User: What surface does the binder cover? The target is a Phage-Barnase-EndoU-ColicinE5/D-RelE like nuclease 3 domain-containing protein, possibly just one domain of it.

Target sequence: MLMRPKRIISHEFESIFNGNIILDYDIEQKLNNKHKVYKEDLLDVISDPYLIVMRATQKSPINTSRITSSGIVYEILCESESNRVMFVVGRLFKDGNLFIITAYWANNSLAAFYYQESEALRNE

Starting binder, an 84-residue minibinder: MEINEIIELMYEEYEELKSEDFDEAFVALRWILVFLIRNNPKFSEEDIEELDNLLDDDDEDEDSEEFFSKMQKMLDKFLKILKQ

Expert: It covers a hydrophobic patch formed by the target's strand residues M54, L77 and F87 and helix residues L110 and F113. Around it lie the target's loops at P5 to I8 and T57 to I62, and polar groups including E75, N107, S109 and E117. The binder's helix 2 lies across the patch, flanked by its other helices. All structures and binding outcomes here come from calculation, not experiment.

User: Each step makes substitutions in the incumbent, the best binder so far, and is compared with it. What does E13A+R30D do?

Expert: Predicted binding is far weaker, and the variant has no reliable placement on the target. In the starting binder, helix 1's E13 hydrogen-bonds to target S109, while helix 2's R30 forms a salt bridge with target E75. Alanine cannot make those hydrogen bonds, and aspartate would bring negative charge toward E75. Either could be responsible.

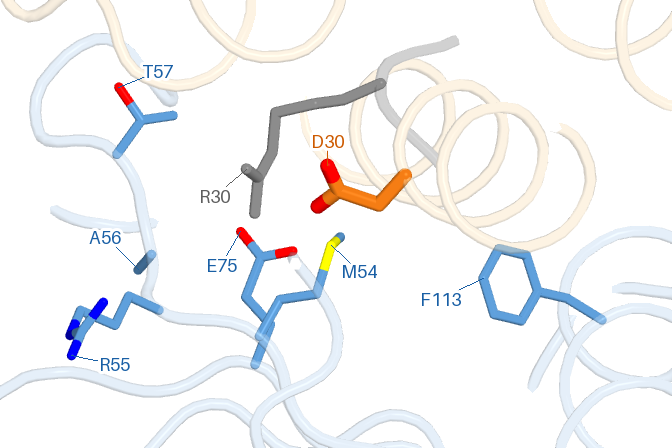
R30D near target R55 and E75, with the variant overlaid on the earlier pose; the old side chain is gray, the new one orange and target residues blue. Only one of the repeated predictions is pictured each time, with dashes for its possible hydrogen bonds; the discussion ignores those that don't recur across predictions.

User: And L9M+N39T?

Expert: That ranks worse. On helix 1, methionine keeps the leucine's contact with target N108 and adds S109. On helix 2, however, threonine drops the asparagine's hydrogen bond to target E117, and binder I37 and D57 also lose contacts. The shorter side chain may not reach E117, though neither substitution is tested alone.

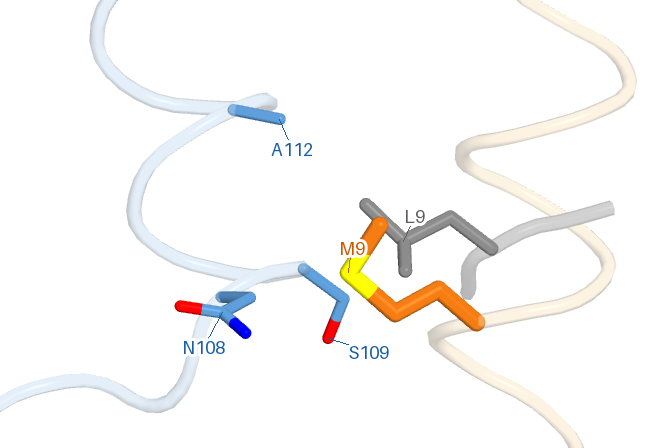
L9M beside target N108, S109 and A112.

User: How does F26I+R30K fare?

Expert: It is a large predicted loss, with no dependable pose. The binder's F26, on helix 2, normally rests against target T57, K59, S60 and P61, and isoleucine lacks its broad ring. Lysine keeps R30's charge but may not bridge target E75 and the R55 backbone as arginine's forked tip does.

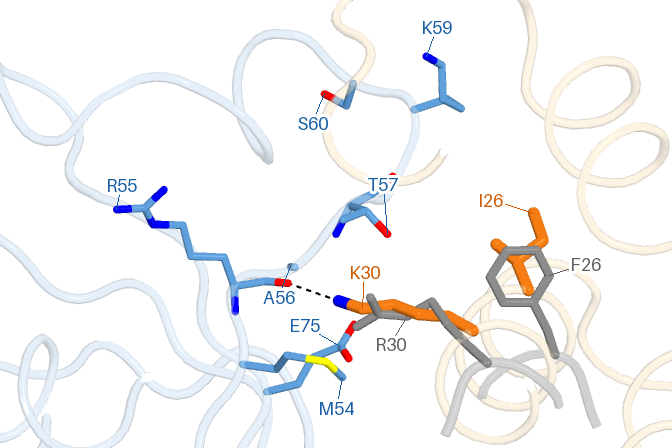
F26I and R30K among target R55, T57, K59, S60 and E75.

User: What about D23Y alone?

Expert: The calculation disfavors it. Tyrosine touches target P61 and I62 from helix 2, just as aspartate does, so its bulk finds no new partner. Binder I37 loses contact with target P5, but the contacts offer no clear explanation.

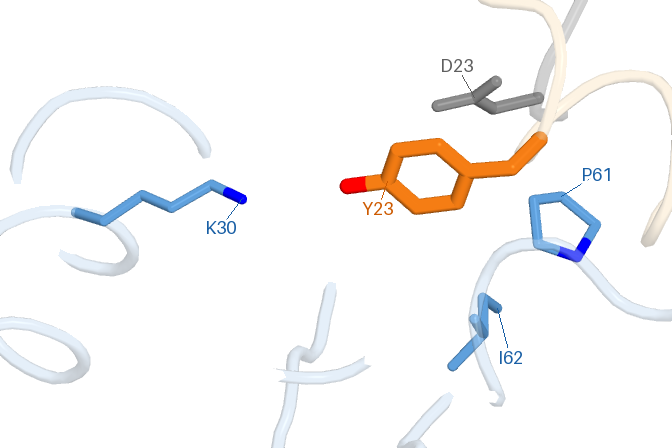
D23Y near target K30, P61 and I62.

User: What happens with R30A+I48V?

Expert: The modelled interaction gets weaker, and the binder sits differently. Alanine gives up R30's links to target R55, T57 and E75, while valine on helix 3 loses the isoleucine's contact with target P5. Neither new residue touches the target consistently, so the pose may have lost an anchor.

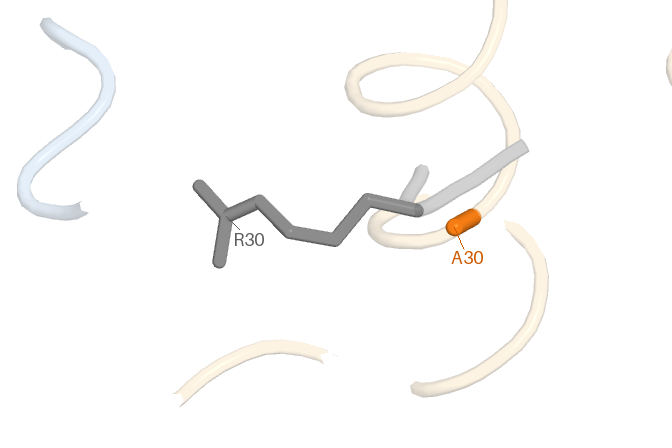
R30A with the old binder overlaid on the new pose, and no target residue near enough to draw.

User: And E13N+L55D?

Expert: This ranks far worse, and no trustworthy pose emerges. Asparagine is shorter than the binder's E13 and uncharged, so it may miss the hydrogen bonds to target S109. Aspartate replaces a helix 3 leucine that leans on target R7; its charge could suit arginine, but it is short and forms helices poorly.

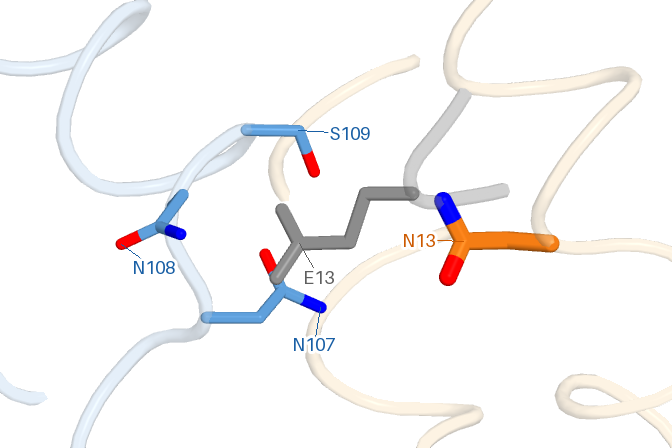
E13N near target N107, N108 and S109, with the variant overlaid on the earlier pose.

User: What does L55E+D63T give?

Expert: A predicted gain, making this the new incumbent. Glutamate turns the leucine's packing against target R7 into a salt bridge, while binder loop position 63 has no stable target contact either way. Binder R30 also gains packing on target M54 and A56, and binder R38 bonds to the target's R4 backbone, although binder I37 and N39 lose contacts. The charge pairing is the likeliest cause, but it is not isolated.

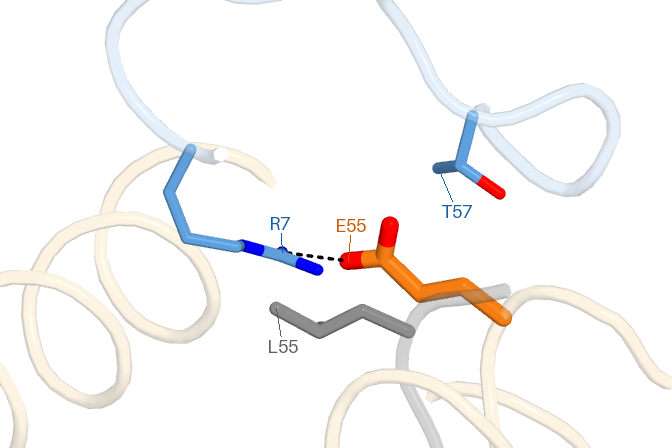
L55E beside target R7 and T57.

User: How about R38N?

Expert: Predicted binding is much weaker. From helix 2, the arginine forms a salt bridge with target E117, lies against I8 and hydrogen-bonds to the R4 backbone. Asparagine only touches target P5. A new salt bridge between binder D21 and target K34 does not compensate, suggesting that position 38 needs reach and positive charge.

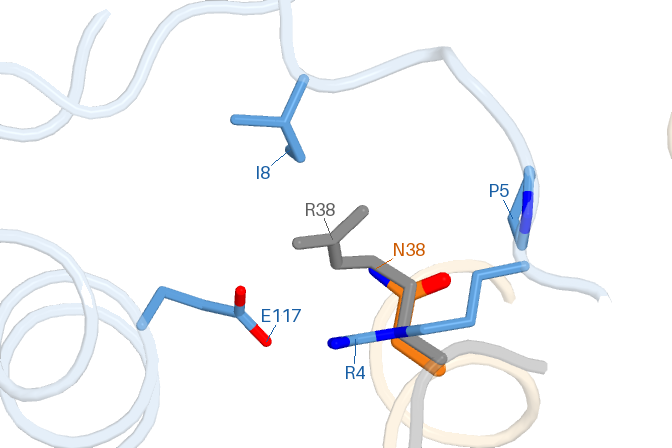
R38N among target R4, P5, I8 and E117.

User: And E13S+E24D?

Expert: The pair is disfavored by the calculation. The incumbent's E13 hydrogen-bonds along target N107, N108 and S109, whereas serine keeps only the bond to N107. On helix 2, aspartate merely grazes target Y104, where glutamate rests against it. Both side chains are shorter, so lost reach is a plausible cause.

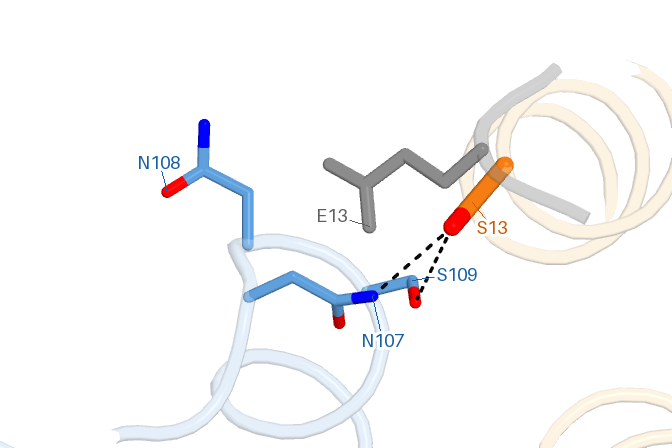
E13S beside target N107, N108 and S109.

User: Where does M10F+R30Q land?

Expert: It ranks worse. Glutamine retains contact with target M54 but loses the E75 salt bridge and the R55 backbone bond. It also removes a positive charge near target R7, yet any relief seems insufficient. On helix 1, phenylalanine only brushes target S109, which methionine packs against, so both substitutions may contribute.

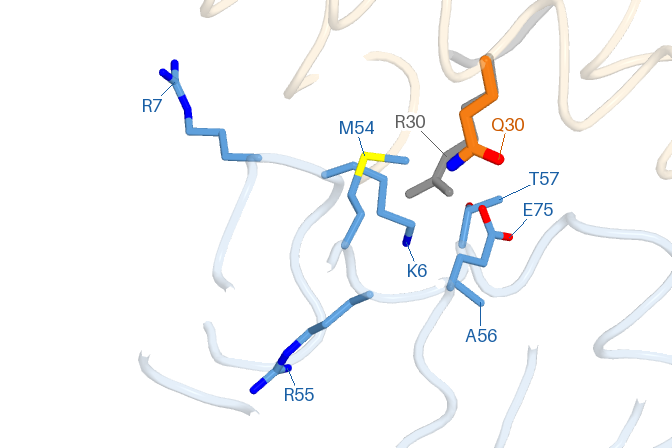
R30Q near target R7, M54, R55 and E75.

User: What about F26Y+D57Q?

Expert: The modelled interaction gets far weaker, leaving the pose uncertain. Tyrosine adds a hydroxyl to a ring nestled against the target's T57 to P61 loop, where there may be little room. Glutamine removes a binder loop charge that lies near target K59 but hardly touches it. Their effects cannot be separated.

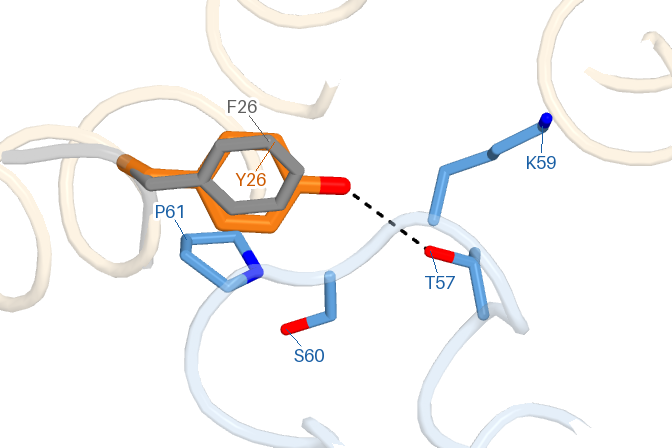
F26Y beside target T57, K59, S60 and P61.

User: What does N39H do?

Expert: Predicted binding is stronger, and it joins the incumbent. The asparagine by now only skims target Q116 and E117, whereas histidine hydrogen-bonds to E117, probably helped by its longer reach. Binder M10 and V34 gain packing on target F113 and I8 respectively, though binder R38 loses its bond to the target's R4 backbone.

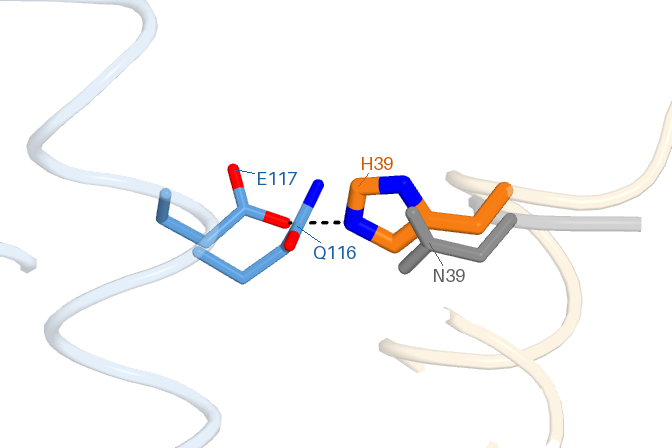
N39H beside target Q116 and E117.

User: And I6R+D23G?

Expert: That brings a large predicted loss. On helix 1, arginine trades the isoleucine's packing on target A112 and Q116 for a hydrogen bond to Q116 and a salt bridge with E119. Binder I3, L9 and M10 lose packing too. Glycine nearly lets go of target P61 and I62 and may loosen helix 2. The new polar contacts apparently cannot cover these losses.

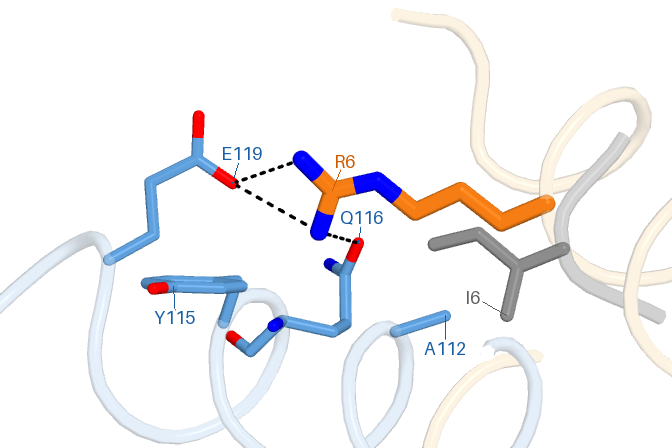
I6R among target A112, Y115, Q116 and E119.

User: How does E24M+V27I compare?

Expert: The calculation disfavors it. Both helix 2 positions keep their partners: target Y104 for methionine, and target I62 and F87 for isoleucine. Binder V34 loses contact with target I8, but the contacts leave the result largely unexplained.

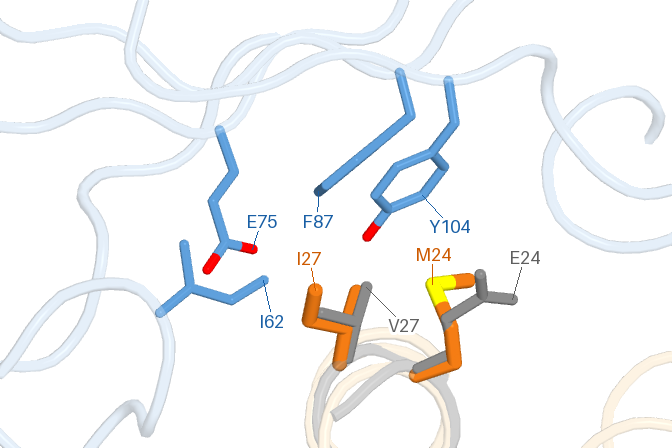
E24M and V27I near target I62, E75, F87 and Y104.

User: What about A28Q+W31F?

Expert: It ranks better and becomes the incumbent. Both sit on helix 2. Alanine has no lasting target contact, but glutamine hydrogen-bonds to target N107 and S109. Phenylalanine gives up the tryptophan's hydrogen bond to target E75 while still covering M54, L77, F87, L110 and F113. Binder E13 and V34 lose some packing. The gain could reflect the new bonds, a better-fitting ring or both.

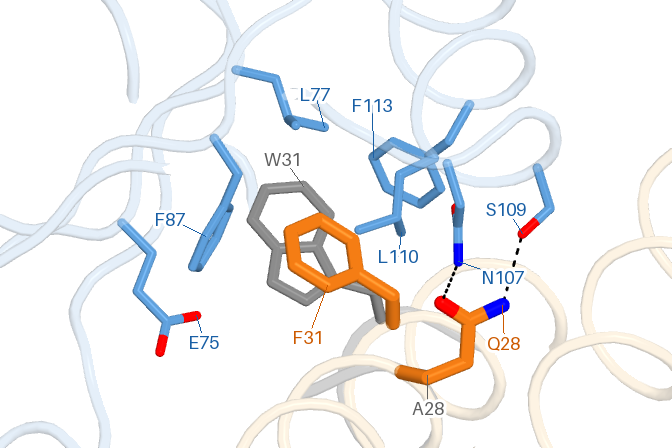
A28Q and W31F among target L77, F87, N107, S109, L110 and F113.

User: And M1L+I48V?

Expert: Predicted binding is essentially unchanged, so the incumbent stays. At the binder's N-terminus, either residue only grazes target A112 and Q116. Valine on helix 3 packs on target K6, which isoleucine scarcely touches. This tolerance hints that R30A drove the loss in R30A+I48V, although the background differs.

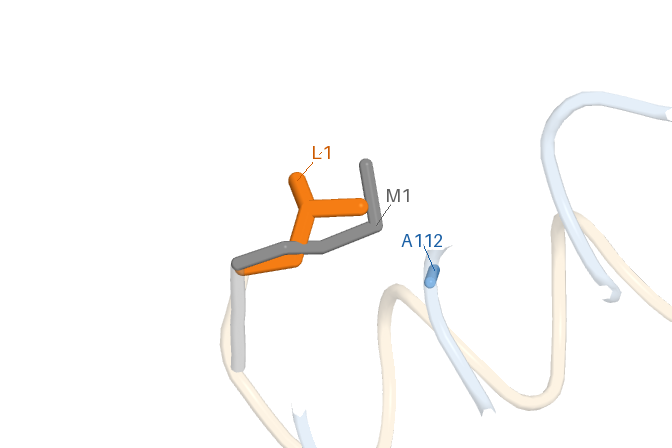
M1L near target A112.

User: Which design comes out best, and what does this target want?

Expert: The best carries A28Q+W31F+N39H+L55E+D63T. It ranks far better than the start, with a confidently predicted interface.

Its sequence: MEINEIIELMYEEYEELKSEDFDEAFVQLRFILVFLIRHNPKFSEEDIEELDNLEDDDDEDETSEEFFSKMQKMLDKFLKILKQ

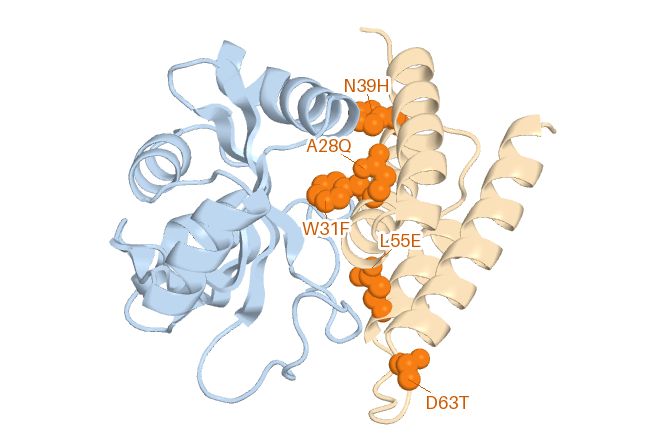
The final complex, with the target pale blue, the binder pale orange and side chains that differ from the start as orange spheres.

The predictions favor a hydrophobic center on binder helix 2, with an aromatic ring at 31 over target M54, L77, F87, L110 and F113, supported by binder V27, V34 and F35. Binder F26 covers the target's T57 to P61 loop, and binder I6 and M10 lie along the target's helix.

Around that center, they favor polar side chains with enough reach: arginine at 38 and histidine at 39 for target E117, arginine at 30 for target E75 and the R55 backbone, glutamate at 13 and glutamine at 28 for target N107 and S109, and acidic residues at 52 and 55 for target R7.

They disfavor shortening binder R38 or putting tyrosine at 23, the clearest warnings because each is tested alone. Every variant replacing binder E13, F26 or R30 also ranks worse, though always with a second substitution. Extra bulk that finds no new partner, and polar contacts gained at the expense of packing, bring no predicted benefit in the variants that pair them with other changes at 24 and 27 or at 6 and 23.